A helical minibinder against a Streptomyces transcriptional regulator

The starting design was a 65-residue minibinder that laid its third helix across a winged helix-turn-helix transcriptional regulator from Streptomyces, with its second helix alongside.

Target sequence: MTPPPPRIAGADEAAGPESTPPVGCGPPAHRTPPHQGRRTATPLAARPTPVPLTADADLIAAFEVLGRKWTGIILHALATRPARYGELGTAIERISTKMLADRLRELVEAGPVTHDHPLPPGPATYTLTDDGRALLPALEQIRSWSQHRTTSSR

Starting binder sequence: NMTKEEIIEEAKKLFEKYHKEYKSGEEIDKDLARIMDYLEDQGAENLFELFDELQDLFYEFLAKQ

Here is the predicted structure of the unmutated complex.
Amino acid sequence: MTPPPPRIAGADEAAGPESTPPVGCGPPAHRTPPHQGRRTATPLAARPTPVPLTADADLIAAFEVLGRKWTGIILHALATRPARYGELGTAIERISTKMLADRLRELVEAGPVTHDHPLPPGPATYTLTDDGRALLPALEQIRSWSQHRTTSSR
Amino acid sequence: NMTKEEIIEEAKKLFEKYHKEYKSGEEIDKDLARIMDYLEDQGAENLFELFDELQDLFYEFLAKQ
């Protein structure tokens, strides 16, 4: 388990603006002098070195699978039940036949999906493997995040 | 634009012309995908709705060979 990254302390730049306290007067027009208030130069005594940024190797690997268009949508659709190619294509608006075929092939090769053919060979369905099913809680969190972003009051 | 009946008839001609001995369902599905690409290039539309039917027909055709 990776601990969360530390908070970045961003407040070391303590250069303050020139301060003139506001007064609660009514709204007379400003007779503002020119805006060249230069703040007093403050020595940069010690600025902390920023915490290095890193890219998480496990997330890089995960998004090599999930980062292609339609991939998460296909996986989530298969959570309902196994499905044939035509059923998936009908359910997923705007996917082309070639795009669906390519994504399914990639998912089968990567492991989250299997294309089960009975013996003797016959038409089969696409099914989530245990590996693919293990991803569903993460997809649900993404769906929930998206839902909350778009369901604001009007 | 091809009708559903025209798409099915053309597909059957392609099954006759291009089938081979297959060792796996994966090989069968690859060739079906190539046949579907050809039909799309010829103006077939709504192929998602027909794909599962054409797949069933192709497997039935192969079972009779």

The binder's Phe48 nestled among the target's Tyr85, Gly89, Ile95, Ser96, Thr97 and Leu100. Its Asp52, Gln55 and Asp56 gathered around target Arg84, and its Tyr59 rested on the target loop from Pro121 to Pro123. Below, residues numbered up to 65 are the binder's and higher ones the target's. All structures and effects on binding were computed predictions rather than measurements.

The first step put isoleucine in place of Glu40, which grazed Thr97, and lysine in place of Tyr59 on the proline-rich loop. The model expected binding to fall. No reliable pose emerged, but losing an aromatic ring beside the prolines was a plausible cost.

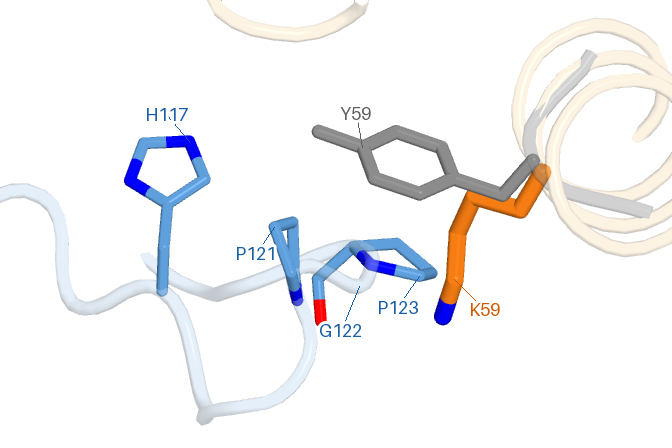
Lysine in place of Tyr59, overlaid on the earlier pose near target Pro121 to Pro123, with the old side chain gray, the new orange and the target blue. Each close-up shows one of several predicted models, with close polar atoms joined by dashes; a bond that most other predictions lack is treated as absent in the text.

Next came methionine in place of the pocketed Phe48 and glutamate in place of Asp56, a salt-bridge partner of Arg84. The pair was predicted to disfavor complex formation strongly. The pose was uncertain; a flexible chain may have filled the pocket less well than a flat ring.

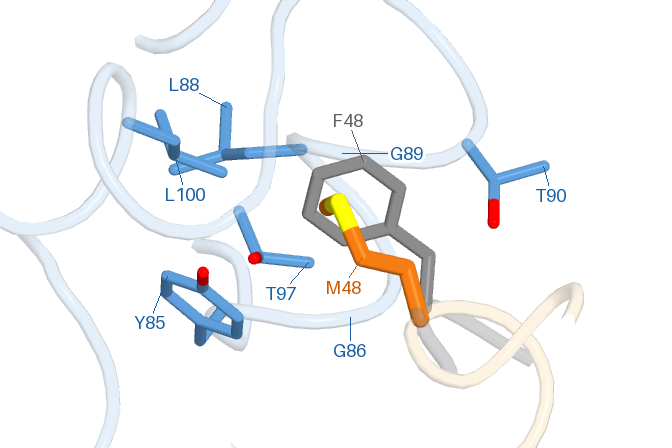
Methionine in place of Phe48, overlaid on the earlier pose among target Tyr85, Gly89, Thr97 and Leu100.

The third step tried leucine in place of Glu49, which brushed Thr90, and glutamate in place of Asp52, which engaged Arg84 and the Gly86 backbone. Predicted binding was far looser than for the current lead, still the starting design. The variant could not be placed reliably, and glutamate was perhaps too long so near the target backbone.

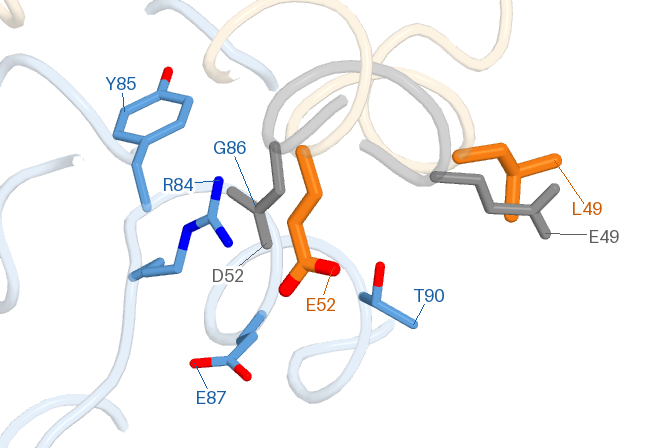
Glutamate in place of Asp52 and leucine in place of Glu49, near target Arg84, Gly86 and Thr90.

Glutamine in place of Tyr59 then changed the loop contact alone. The computed verdict was an impaired binder. Although no clear pose resulted, this single edit suggested that an amide could not replace a broad ring against proline.

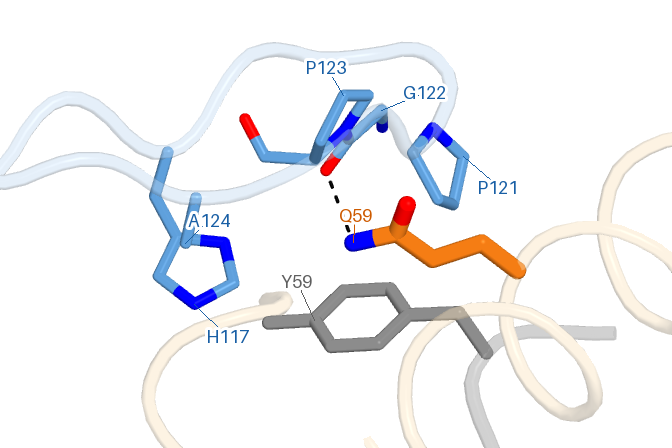
Glutamine in place of Tyr59, beside target Pro121, Gly122 and Pro123.

The fifth step set glutamate in place of Gln55, which hydrogen-bonded to Arg84 and leaned on Pro123. With it, the modelled binder appeared to outbind the current lead by a wide margin, and the edit was kept. The hydrogen bond became a salt bridge, the Pro123 contact survived, and Glu40 settled against Thr97. Adding a complementary charge with little change in shape probably explained the gain.

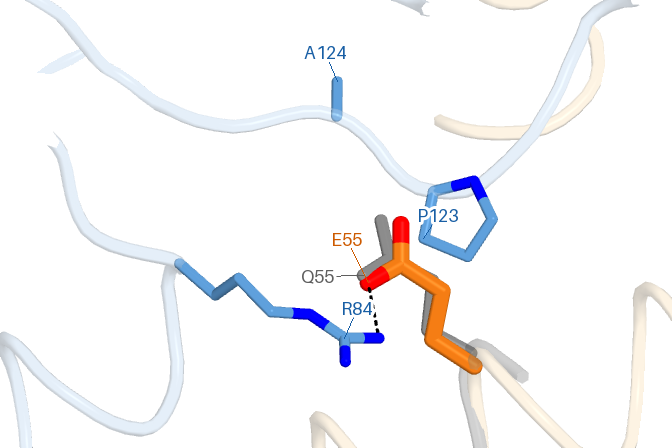
Glutamate in place of Gln55, with target Arg84, Pro123 and Ala124.

The sixth step combined asparagine in place of Glu26, which skimmed His117, with asparagine in place of Asp52 and aspartate in place of Glu55, both salt-bridged to Arg84. The model expected binding to fall sharply. It gave no dependable pose, but neutralizing one acid while shortening another may have loosened the hold on the arginine.

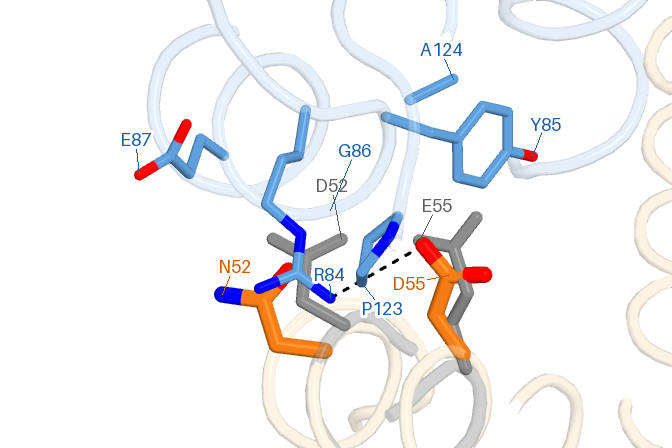
Asparagine in place of Asp52 and aspartate in place of Glu55, near target Arg84, Gly86 and Pro123.

Lysine in place of Glu40, by then hydrogen-bonded to Thr97, came with leucine in place of Phe51, which lay against Tyr85. Together they were predicted to disfavor complex formation heavily. With no trustworthy pose, losing either the hydrogen-bond acceptor or the ring contact remained a possible cause.

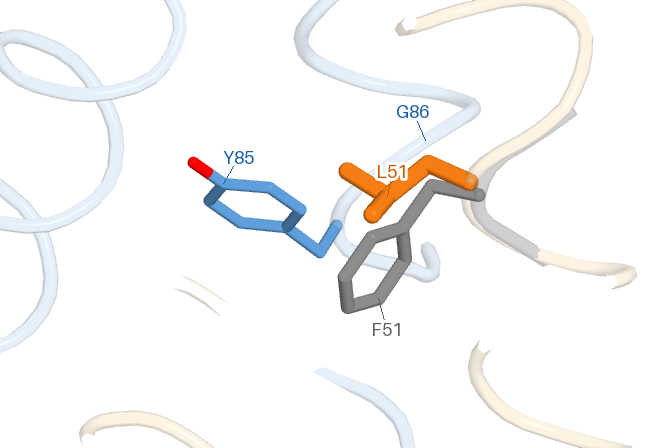
Leucine in place of Phe51, beside target Tyr85 and Gly86.

The eighth step put histidine in place of Phe51, against Tyr85, and aspartate in place of Glu6, which had no steady target contact. Predicted binding was tighter than for the current lead, and both edits stayed. His51 still met Tyr85, while Glu40 stopped packing against Thr97. A more polar ring may have suited the site, though the contacts did not explain the gain.

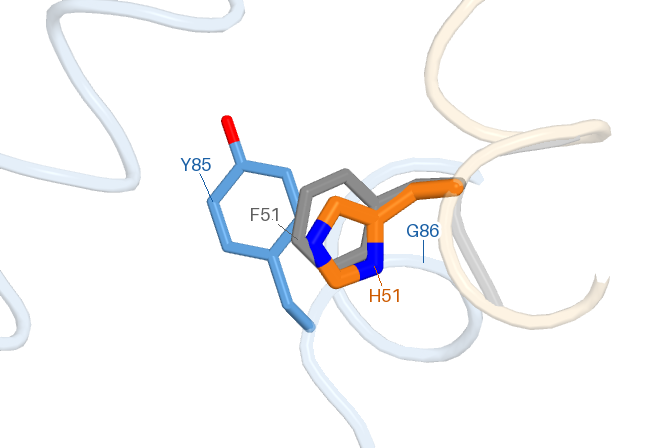
Histidine in place of Phe51, beside target Tyr85 and Gly86.

On the second helix, serine went in place of Asp29, hydrogen-bonded to His117, and isoleucine in place of Asp37, salt-bridged to Lys98. The computed verdict was an improved binder, and both were carried forward. Ser29 only grazed the target, but Ile37 packed against Thr97 and Lys98, Met36 reached Thr97, and Glu40 engaged Ser96 and the Thr97 backbone. This broader seating probably outweighed the lost polar contacts, which included a hydrogen bond from Tyr59 to Gly122.

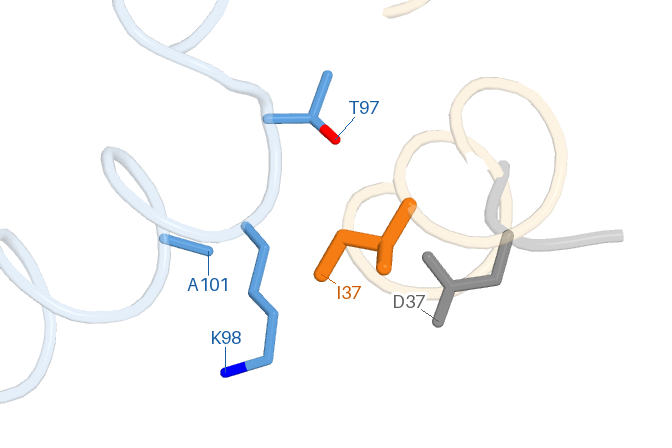
Isoleucine in place of Asp37, with target Thr97, Lys98 and Ala101.

The tenth step paired asparagine in place of Asp52, which held Arg84 and the Gly86 and Glu87 backbone, with methionine in place of Tyr59 on the loop. The modelled binder appeared to fall far short of the current lead. Asn52 lost the salt bridge and the hydrogen bonds to Gly86 and Glu87, while Met59 reached only Pro121, joined there by Ala63. Either edit could have been responsible.

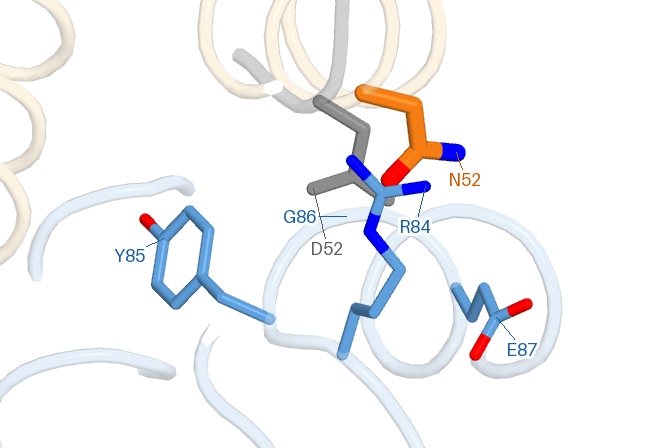
Asparagine in place of Asp52, beside target Arg84 to Glu87.

Proline in place of Leu47, which touched Thr97, accompanied phenylalanine in place of His51, against Tyr85. The model expected binding to drop steeply. Both positions kept their partners, but Ile37 lost its packing and Glu40 left Ser96. Proline, lacking a backbone amide hydrogen, may have disturbed the third helix and shifted its neighbor, though the other edit also undid part of an earlier successful step.

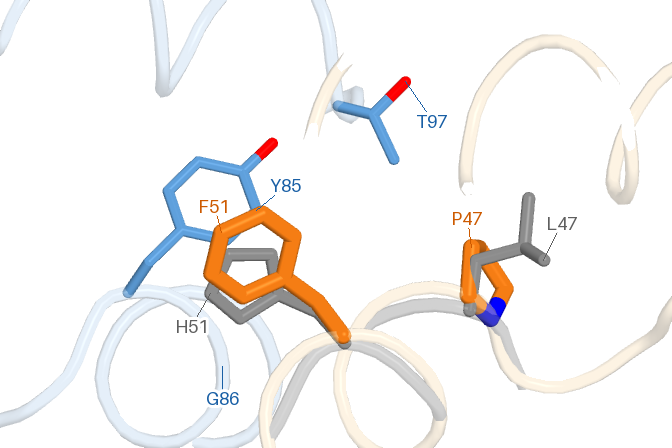
Phenylalanine in place of His51 and proline in place of Leu47, with target Tyr85, Gly86 and Thr97.

The twelfth step was simply proline in place of Gly25, a second-helix residue just within reach of His117. It was predicted to disfavor complex formation. Pro25 did pack against His117, so the cost may have lain in a constrained backbone.

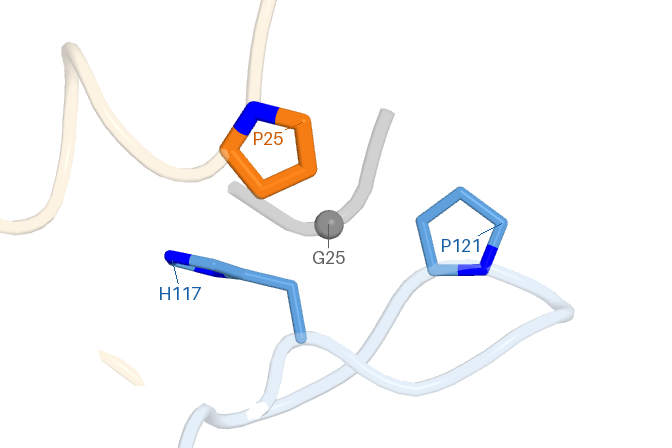
Proline in place of Gly25, near target His117 and Pro121.

Proline in place of Gly25 returned with isoleucine in place of Lys30 and glutamate in place of Asp41, two residues without steady target contacts. Predicted binding was about on par with the current lead, which was retained. Pro25 again met His117 and the others found no partner, so the contacts left the apparent compensation unexplained.

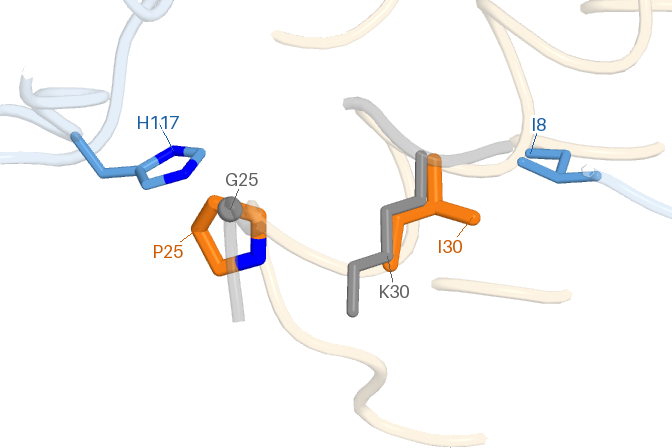
Proline in place of Gly25 and isoleucine in place of Lys30, with target His117 and the old binder overlaid on the new pose.

The fourteenth step put alanine in place of Gly25 near His117, lysine in place of Met36 on Thr97, and valine in place of Phe48 in the pocket. The computed verdict was a severely impaired binder. No convincing pose formed; valine was plausibly too small for the pocket, although its effect was not isolated.

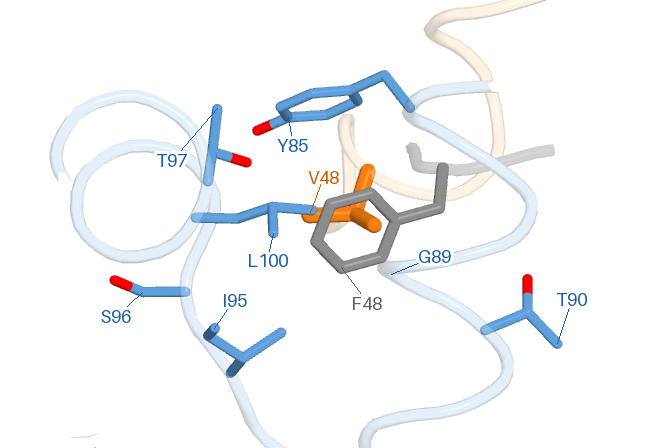
Valine in place of Phe48, among target Tyr85, Gly89, Ile95 and Leu100.

Lysine in place of Tyr59, on the proline-rich loop, was then tried alone. With it, the modelled binder appeared to underperform the current lead greatly. Lys59 hydrogen-bonded to the backbone of Pro118 and Gly122 and touched Pro120, while Met36 and Ile37 lost their packing. The new hydrogen bonds apparently could not make up for the ring.

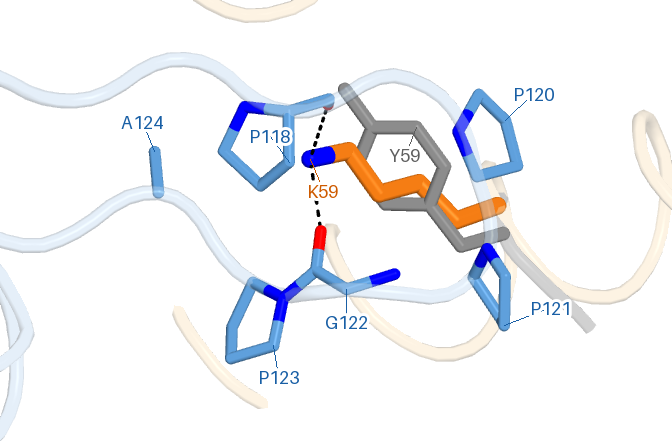
Lysine in place of Tyr59, with target Pro118, Pro120 and Gly122.

The sixteenth step brought isoleucine in place of Lys30 and lysine in place of Tyr38, neither in steady contact, plus threonine in place of Asp52, the partner of Arg84, Gly86 and Glu87. The model expected binding to rise, and all three were kept. Ile30 packed against His115, Glu26 closed on His115 and Asp116 despite the latter's like charge, and Lys38 stayed free. Thr52 kept only the backbone hydrogen bond to Arg84, and Glu55 let go of Pro123 and Ala124. New packing along the target strand may have outweighed these losses.

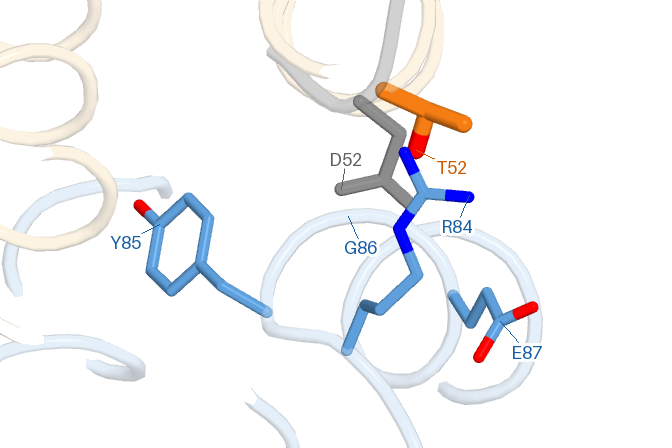
Threonine in place of Asp52, beside target Arg84 to Glu87.

Next were aspartate in place of Glu26, which spanned His115 to His117, tyrosine in place of Leu47 on Thr97, and leucine in place of Tyr59, again hydrogen-bonded to Gly122. The set was predicted to disfavor complex formation strongly. Tyr47 kept Thr97, but Asp26 lost Asp116 and the His117 backbone, and Leu59 lost Pro121 and the hydrogen bond. Shorter reach at those two sites was a likely cause.

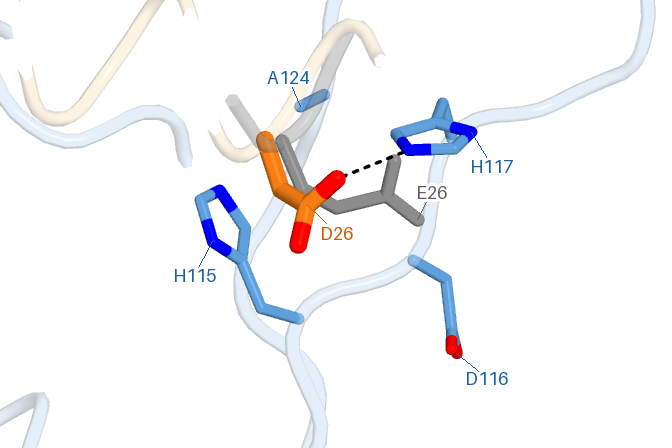
Aspartate in place of Glu26, with target His115, Asp116 and His117.

Arginine in place of Glu40, which lay on Ser96 and hydrogen-bonded to Thr97, was paired with glutamate in place of Asp56, salt-bridged to Arg84. Predicted binding was far looser than for the current lead. The pose was unresolved, but arginine presumably could not accept the same hydrogen bonds, and the longer acid may have met Arg84 poorly.

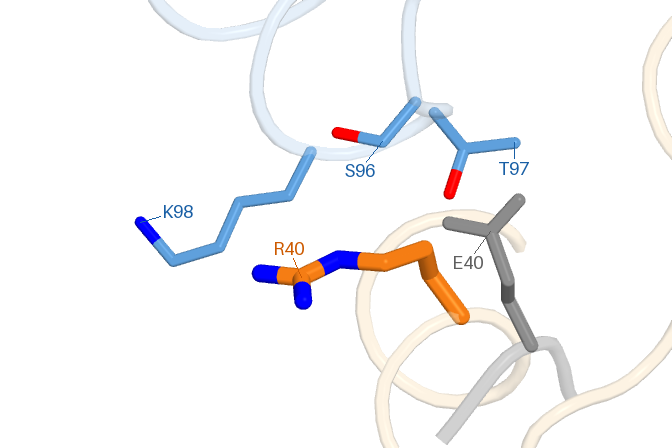
Arginine in place of Glu40, near target Ser96, Thr97 and Lys98.

The nineteenth step put leucine in place of Gly25, which grazed His117 and Ala124, serine in place of Glu40 at Ser96 and Thr97, and tryptophan in place of the pocketed Phe48. The computed verdict was a greatly impaired binder. Leu25 met His117, and Trp48 added Thr90 and a hydrogen bond to the Gly89 backbone, but Ser40 scarcely reached Thr97. Losing the glutamate's hydrogen bonds, or crowding the pocket, may have outweighed the additions.

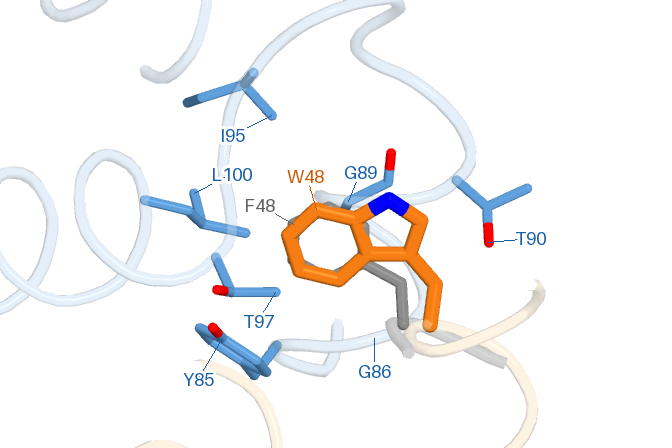
Tryptophan in place of Phe48, among target Tyr85, Gly89, Thr90 and Leu100.

The best design overall came from the sixteenth step, with a confidently modelled interface and predicted binding far better than at the start. Its edited residues were Asp6, Ser29, Ile30, Ile37, Lys38, His51, Thr52 and Glu55.

Final binder sequence: NMTKEDIIEEAKKLFEKYHKEYKSGEEISIDLARIMIKLEDQGAENLFELHTELEDLFYEFLAKQ

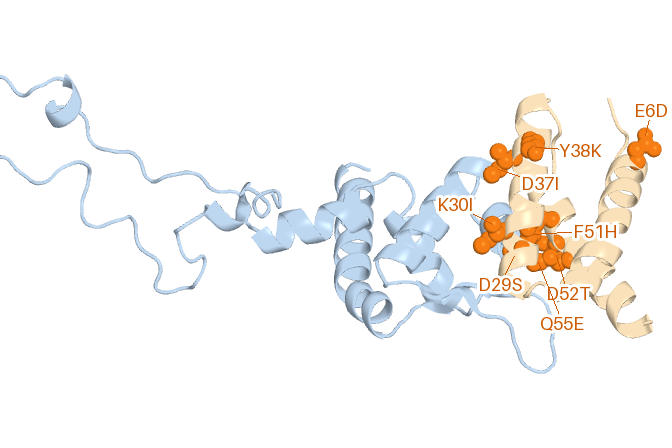
The whole final complex, with the target pale blue, the binder pale orange and side chains differing from the start as orange spheres.

On the binder's third helix, the predictions favored phenylalanine at 48 in the pocket between target Tyr85 and Leu100, tyrosine at 59 against the proline-rich loop, and glutamate at 55 joining aspartate at 56 on Arg84. Single edits supported the choices at 55 and 59; the others rested on combined edits. Histidine suited 51, and position 52 could do without a charge when it held threonine. On the second helix, they favored isoleucines at 30 and 37 for packing against His115 and against Thr97 and Lys98, with glutamates at 26 and 40 long enough to hydrogen-bond to His117 and Thr97.

The predictions argued against nonaromatic residues at 59 and, less cleanly, against replacing Phe48 or Glu40, lengthening the acids at 52 and 56, asparagine at 52, and proline in the helices. Extra contacts alone did not ensure better predicted binding.